Scientist: How does this 86-residue minibinder sit on its target, the uncharacterized Staphylococcus aureus protein SAV1055?

Target sequence: MSRKTYEKIANINGMFNMLEQQIIHSQDMAHFRSEFFYVNHEHRENYEALLIYYKNSIDNPIVDGACYILALPEIFNSVDVFESELPFSWVYDENGITETMKSLSIPLQYLVAAALEVTDVNIFKPSGFTMGMNNWNIAQMRIFWQYTAIIRKEAL

Starting design: KLFKIKDKKELEDAAEDYDDALEDYVDDPSDDTDKDLDKAGDNLLDAAKDNGMSHLVDKLKDNGDSPFEIWHVIYKKIKFLLKKNQ

A model of the two together, with the target as the first chain:
């Protein structure tokens, strides 16, 4: 394992400690969400809009985590998000993977695919999780880890 | 599902005015900035309804969302439509 690979792993430990603190010490859902990693202000604004739109289903952590990913500016600006029954209804249909999904950058396609694979949607070959873990940069890894904290909070 | 934009300038102006009014309210919460924000928010909803978003406005109201919540969602929808038409 190279020095640069080890240094990336060491920097990752700080992120895991932060995620653990979010889960253990959050006072309520608003406080929990205020501590999330957001790639920029637009990501947070988009997420807040999705929480409102999906108000009646957001108590499901799977919906909540999907909204966090859907809120990423590249995805949010590519998808007509306020016309979907569920946050990822646009990804695939009876004809397969949609052109909207294919229009995303490859790392974001892997991220969306990995999130769907967590819910037993296993249509991606090779797996989005496998491809993501081998190809995501640190910011993309932080997004995925934040997603996992969201979907697992109530179980931990 | 695409909506017809009947008046792109109406949407642009309403979104800009709302964004400015929201910024002013955030910077200085007062009776005057609150009243200006309410007016800009109402105009934002009117512009949205004129441009094919009545169903979304109705859905948000039926959910019992507050004016601030409705304006936030509608603003983001308008920005999406404007980007897709540029």
């Amino acid at each position: 394992m190279s020095r640069k690979t080890y240094e990336k792993i060491a920097n990752i430990n700080g992120m895991f400690n932060m995620l653990e603190q979010q889960i253990i010490h959050s006072q309520d859902m608003a406080h929990f969400r205020s501590e999330f990693f957001y790639v920029n202000h637009e990501h947070r604004e988009n997420y807040e809009a999705l929480l409102i739109y999906y108000k009646n289903s957001i108590d499901n952590p799977i919906v909540d985590g999907a909204c966090y990913i859907l809120a990423l500016p590249e995805i949010f600006n590519s998808v007509d998000v306020f016309e979907s029954e569920l946050p990822f209804s646009w990804v695939y249909d009876e004809n397969g993977i949609t052109e909207t999904m294919k229009s995303l950058s490859i790392p974001l396609q892997y991220l969306v695919a990995a999130a769907l694979e967590v819910t037993d949607v296993n249509i991606f070959k090779p797996s989005g999780f496998t491809m993501g873990m081998n190809n995501w940069n640190i910011a993309q890894m932080r997004i995925f880890w934040q997603y996992t904290a969201i979907i697992r909070k109530e179980a931990l | 599902k695409l909506f017809k934009i009947k008046d792109k300038k109406e949407l642009e102006d309403a979104a800009e005015d709302y964004d400015d009014a929201l910024e002013d309210y955030v910077d200085d919460p007062s009776d005057d900035t609150d009243k200006d924000l309410d007016k800009a928010g109402d105009n934002l909803l009117d512009a949205a309804k004129d441009n094919g978003m009545s169903h979304l406005v109705d859905k948000l109201k039926d959910n019992g969302d507050s004016p601030f919540e409705i304006w936030h969602v509608i603003y983001k929808k308008i920005k999406f439509l404007l980007k897709k038409n540029q």

Colleague: The structures and outcomes here are all computed, with no experimental measurement behind them. The binder docks mainly through helices 3 and 4. Its Leu56, His72 and Val73 cover a largely hydrophobic patch formed by target Ala49, Ile52, Tyr53 and Phe82. Its Lys76, Lys77 and Lys83 pair with acidic groups, while its Phe80 rests against target Asn77, Val79 and Asp80.

Scientist: Binder Leu56 touches target Tyr53 and Phe82. Binder Lys76 forms a salt bridge with target Glu45, hydrogen-bonds to Asn46 and lies along Ala49, Phe76 and Phe82. Can a variant with p.Leu56Tyr and p.Lys76Leu out-bind the starting design, our reference?

Colleague: No, it is predicted to fall far short. No reliable pose emerges, so there are no new contacts to read. Leucine cannot make lysine's polar bonds, and tyrosine may crowd the target's aromatic rings, but either substitution could be responsible.

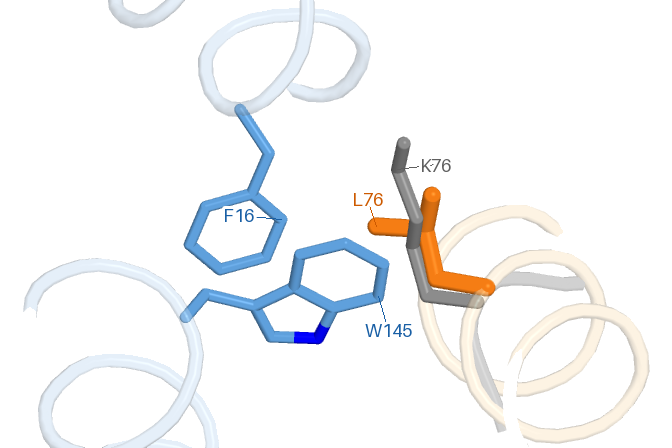
Binder p.Lys76Leu is shown with the old binder overlaid on the new pose, the old side chain gray, the new one orange, and target Phe16 and Trp145 blue. These views use one predicted model apiece and draw its polar contacts as dashes; the discussion ignores those that don't recur across predictions.

Scientist: In helix 4, binder Lys77 pairs with target Asp80 and Glu83 and touches Phe82, while binder Lys83 bonds to target Glu42 and Asn77. Is it true that p.Lys77Gln with p.Lys83Pro weakens binding?

Colleague: Yes, predicted binding is far poorer, again without a trustworthy pose. Both substitutions remove a positive charge facing acidic residues, and proline may also distort the end of the helix.

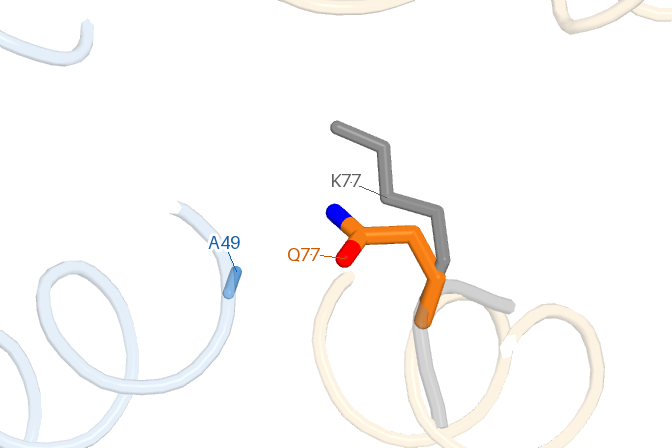
Binder p.Lys77Gln is shown with target Ala49, the old binder overlaid on the new pose.

Scientist: Binder Glu23, in helix 1, has no lasting target contact, and His55, in helix 3, hydrogen-bonds to target Glu83. What happens with p.Glu23Asp and p.His55Asp?

Colleague: Predicted binding stays put, and the reference stands. Neither aspartate engages the target consistently, which suggests that the histidine's hydrogen bond is dispensable.

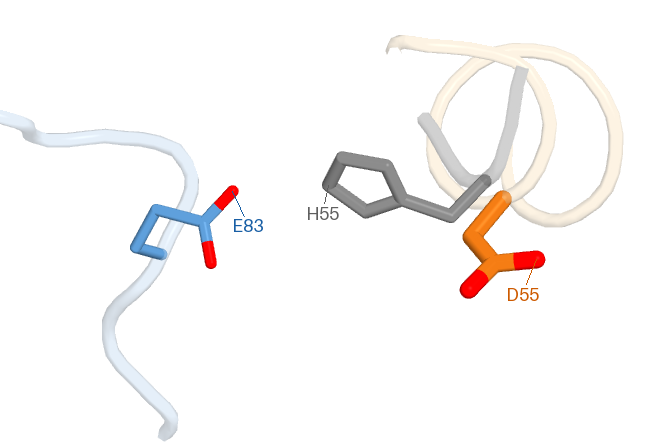
Binder p.His55Asp is shown with target Glu83.

Scientist: Imagine a variant differing only by p.Phe3His and p.Lys77Leu. Binder Phe3, in a loop, leans on target Glu83, one of the two acids paired with binder Lys77. How would affinity compare?

Colleague: Computed affinity is far lower. The binder adopts a different pose, with Leu77 against target Ala49, Ile52 and Phe82, and His3 hydrogen-bonding to target Asp80 and the Val79 backbone. The lost salt bridges may help fix the original orientation, though Lys77 is not changed alone.

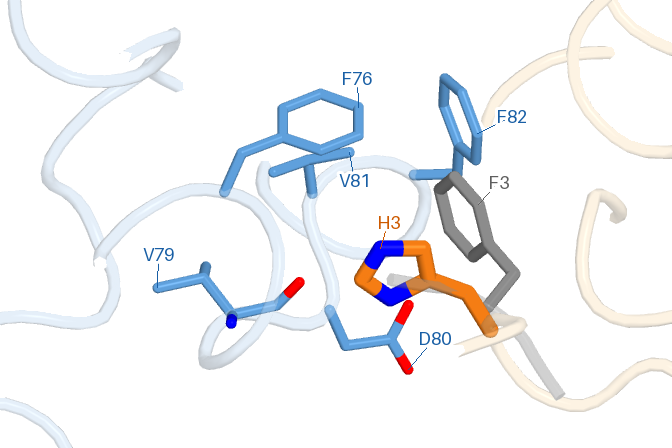
Binder p.Phe3His is shown with target Phe76 and Val79 through Phe82, the old binder overlaid on the new pose.

Scientist: Binder His72, in helix 4, touches target Glu45, Glu48, Ala49 and Ile52 and hydrogen-bonds to the Glu45 backbone. Binder Lys76 pairs with that same glutamate. Judge p.His72Met with p.Lys76Arg: does binding drop?

Colleague: No, it holds steady in the prediction, and neither substitution is kept. Binder Met72 reaches only target Ile52, but Arg76 preserves the bonds to target Glu45 and Asn46. Another long, positive side chain apparently serves there.

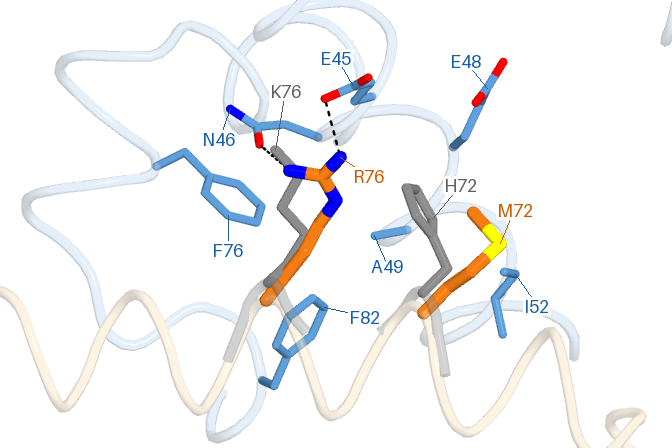
Binder p.His72Met and p.Lys76Arg are shown with target residues including Glu45, Asn46, Ile52 and Phe76.

Scientist: Binder Phe80 lies on target Asn77, Val79 and Asp80, and binder Lys83 bonds to target Glu42 and Asn77. Can p.Phe80His with p.Lys83His beat the reference?

Colleague: No, predicted binding falls short. Binder His80 touches target Asn77 and Val81 and hydrogen-bonds to the Val79 backbone, while binder His83 merely rests on target Asn77. The new bond may not make up for the lost phenyl ring and lysine interactions.

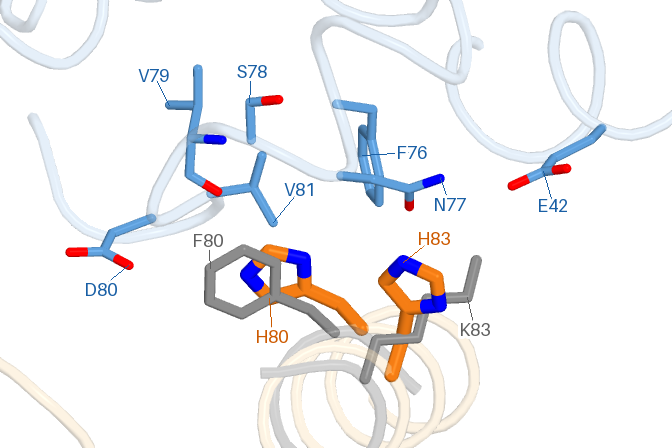
Binder p.Phe80His and p.Lys83His are shown with target Glu42 and Phe76 through Val81.

Scientist: Binder Leu11, in helix 1, makes no stable contact with the target. Would you say the p.Leu11Val variant binds more poorly?

Colleague: No, modelled binding is comparable, and leucine stays. Valine also remains off the interface, which probably explains the tolerance.

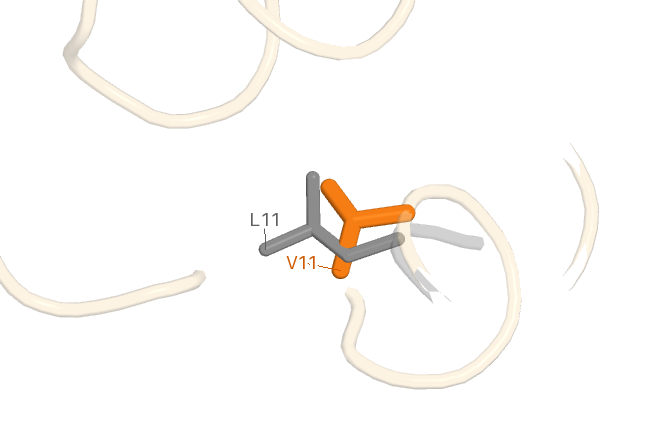
Binder p.Leu11Val is shown with no target residue close enough to draw.

Scientist: In helix 4, binder Glu69 touches target Ile52, and binder His72 spans target Glu45, Glu48, Ala49 and Ile52. What happens if p.Glu69Gln and p.His72Phe go in?

Colleague: Predicted binding increases slightly, making this the new reference. Binder Gln69 still touches target Ile52, and Phe72 covers target Glu45, Glu48 and Ala49 without histidine's hydrogen bond. A nonpolar ring may suit the alanine and the glutamates' carbon stems, or shedding a negative charge may help near these acids.

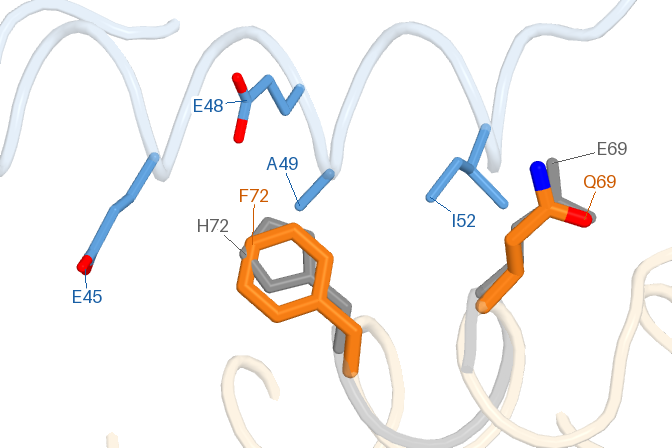
Binder p.Glu69Gln and p.His72Phe are shown with target Glu45, Glu48, Ala49 and Ile52.

Scientist: Binder Lys59, in helix 3, lies against target Tyr53, and binder Phe80 against target Asn77, Val79 and Asp80. Picture the new reference with p.Lys59Val and p.Phe80His. How does affinity compare?

Colleague: It is probably lower, though the prediction leaves some doubt. Binder Val59 keeps the tyrosine contact, while His80 shifts to target Phe76 and Val81 and bonds to the target backbone. Once more, hydrogen bonds may be a poor exchange for phenylalanine's fit.

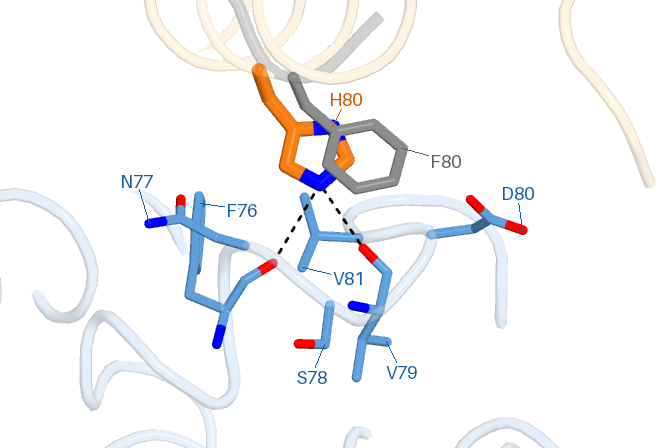
Binder p.Phe80His is shown with target Phe76 through Val81.

Scientist: Binder Phe3 now rests on target Asp80, and binder Leu56 still meets target Tyr53 and Phe82. Does binding drop with p.Phe3Tyr and p.Leu56Phe?

Colleague: Yes, it is predicted to drop sharply. Binder Tyr3 hydrogen-bonds to target Glu83 and Phe56 keeps leucine's partners, so the contacts do not explain the loss. Both variants with a ring at binder position 56 fare very badly, hinting at limited room, but each carries a second substitution.

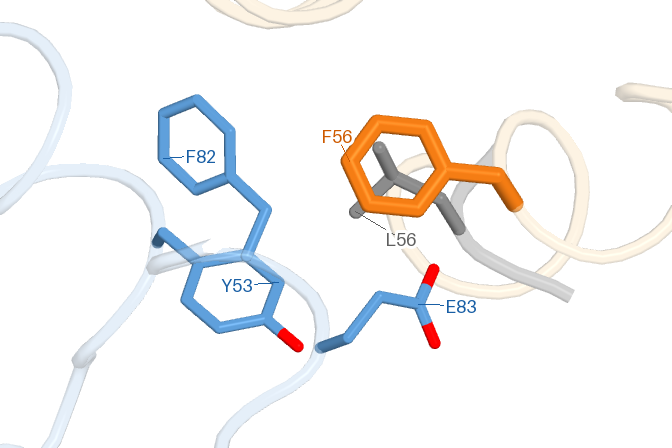
Binder p.Leu56Phe is shown with target Tyr53, Phe82 and Glu83.

Scientist: In this reference, binder Lys83 retains only its hydrogen bond to target Asn77. Can p.Lys83Tyr alone give tighter binding?

Colleague: Yes, the prediction says it can, and this variant becomes the reference. Binder Tyr83 only grazes target Asn77, while binder Asn63 gains hydrogen bonds to target Lys55 and Asn56. The gain belongs to this substitution, yet its own contacts do not explain it. Perhaps the binder settles a little differently.

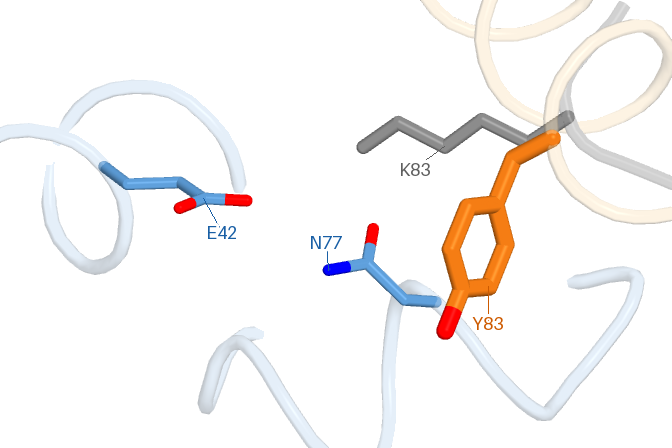
Binder p.Lys83Tyr is shown with target Glu42 and Asn77.

Scientist: Binder Leu11 and Glu16, both in helix 1, have no regular target partners. Is binding poorer with p.Leu11Ala and p.Glu16Gln?

Colleague: No, it is expected to be comparable, so the reference is unchanged. Neither new residue engages the target, consistent with this helix contributing little directly.

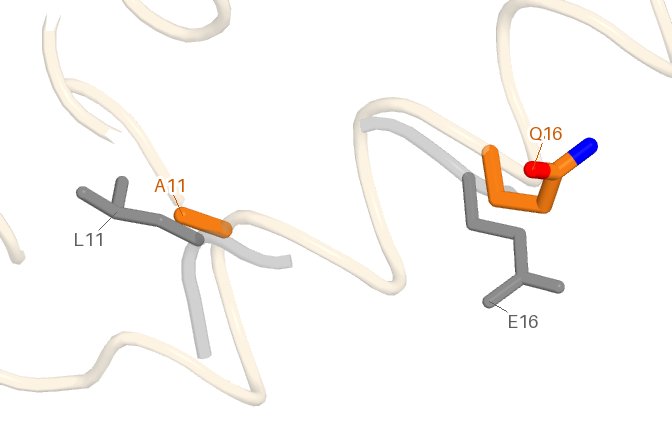
Binder p.Leu11Ala and p.Glu16Gln are shown with no target residue close enough to draw.

Scientist: Binder Asn63, in helix 3, hydrogen-bonds to target Asn56 and, through its backbone, to Lys55. Binder Asp65, in the following loop, touches target Ile52 and forms a salt bridge with Lys55. What do p.Asn63Gln and p.Asp65Asn do to binding?

Colleague: Computed binding increases slightly, and both join the reference. Binder Gln63 keeps the backbone bond, lies against target Lys55 and hydrogen-bonds to the Tyr53 backbone instead of Asn56. Binder Asn65 only brushes its old partners. Glutamine's longer reach may offset the lost salt bridge, though the effects cannot be separated.

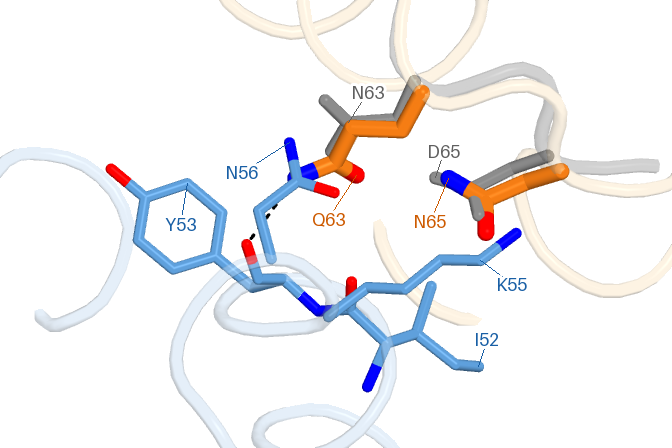
Binder p.Asn63Gln and p.Asp65Asn are shown with target Ile52, Tyr53, Lys55 and Asn56.

Scientist: Binder His55 touches and hydrogen-bonds to target Glu83, and binder Phe80 still covers target Asn77, Val79 and Asp80. How would a version with p.His55Asn and p.Phe80Lys compare?

Colleague: Its predicted affinity is lower than the reference's. Binder Asn55 loses hold of the target, and Lys80 touches target Phe76, Asn77 and Val81 and bonds to the Val79 backbone. Losing the histidine is tolerated in an earlier variant, so the missing phenyl ring is the likelier cause.

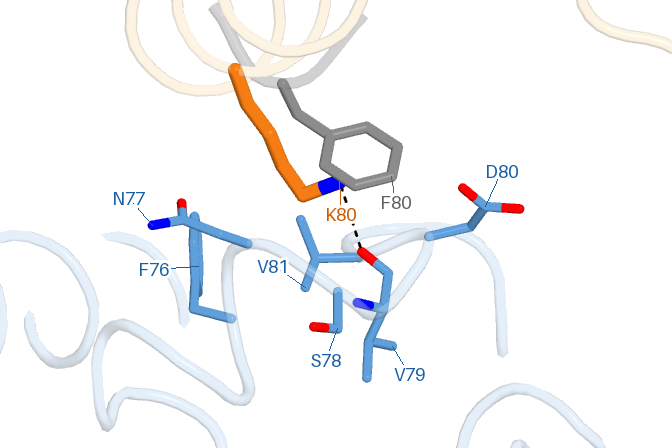
Binder p.Phe80Lys is shown with target Phe76 through Val81.

Scientist: Binder Phe3 touches target Asp80, and binder Phe72 covers target Glu45, Glu48 and Ala49. Judge p.Phe3Tyr with p.Phe72Trp: does binding drop?

Colleague: Yes, modelled binding drops. Binder Tyr3 hydrogen-bonds to target Asp80, while Trp72 bonds to the target Glu45 backbone and trades Glu48 for Ile52. Binder Lys76 loses its packing against target Glu45, so the bigger ring may disturb its neighbor. However, p.Phe3Tyr appears in two weaker variants and could contribute.

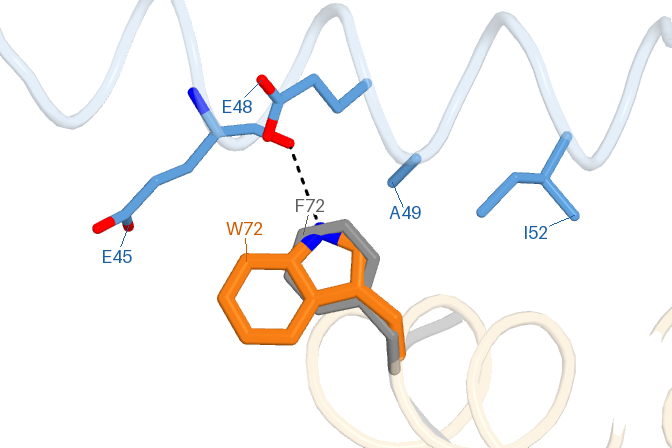
Binder p.Phe72Trp is shown with target Glu45, Glu48, Ala49 and Ile52.

Scientist: Binder Asn65 skims target Ile52 and Lys55, and binder Gln69 rests on that isoleucine. Can p.Asn65Ser with p.Gln69Glu out-bind the reference?

Colleague: No, it ties in the prediction and is not carried forward. Both positions keep their contacts. The tolerated return of glutamate hints that binder Phe72 matters more than Gln69 in their earlier shared gain.

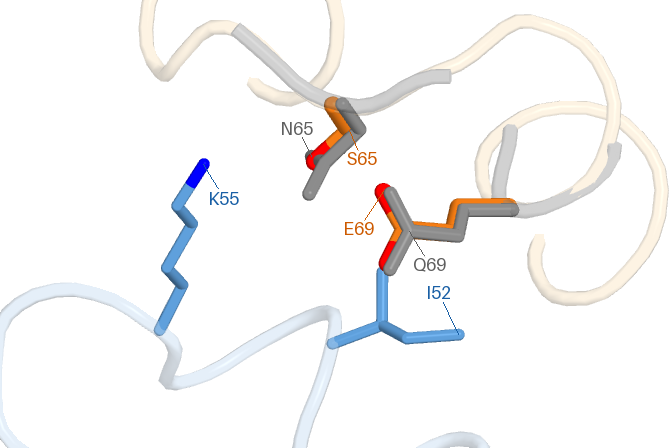
Binder p.Asn65Ser and p.Gln69Glu are shown with target Ile52 and Lys55.

Scientist: Which design is best overall?

Colleague: The one carrying p.Asn63Gln, p.Asp65Asn, p.Glu69Gln, p.His72Phe and p.Lys83Tyr. It is predicted to bind far better than the start, with a confidently modelled interface.

Final design: KLFKIKDKKELEDAAEDYDDALEDYVDDPSDDTDKDLDKAGDNLLDAAKDNGMSHLVDKLKDQGNSPFQIWFVIYKKIKFLLYKNQ

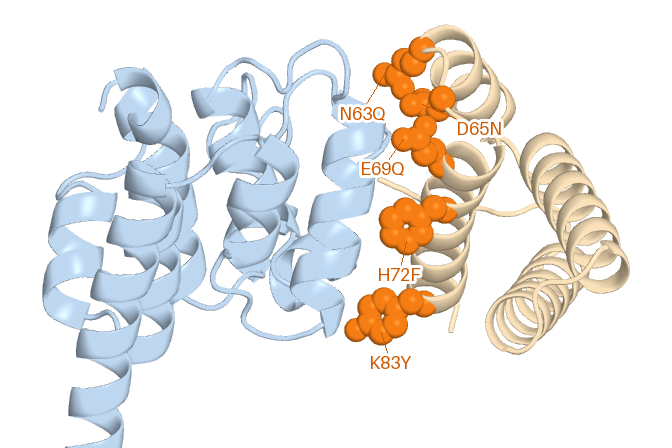
The final complex is shown with the target pale blue, the binder pale orange, and side chains that differ from the start as orange spheres.

Scientist: So what does this target want from a binder?

Colleague: The predictions favor a hydrophobic center bordered by positive charge. Binder Leu56, Phe72 and Val73 cover target Ala49, Ile52, Tyr53 and Phe82. Lysine or arginine at binder position 76 meets target Glu45 and Asn46, lysine at 77 pairs with target Asp80 and Glu83, and phenylalanine at 80 fits against target Asn77, Val79 and Asp80. Tyrosine at binder position 83 is the only gain traced to a single substitution, while glutamine at 63 is favored as part of a pair. The tested positions in helix 1, along with binder positions 65 and 69, look permissive.

The predictions argue against removing the charge at binder position 76 or 77, placing an aromatic ring at 56, putting histidine or lysine at 80, or replacing Phe3. Tryptophan at 72 and proline at 83 are also suspect. All these warnings rest on paired substitutions. Several weaker variants gain hydrogen bonds, so a new bond alone is little reason to give up a well-seated nonpolar side chain.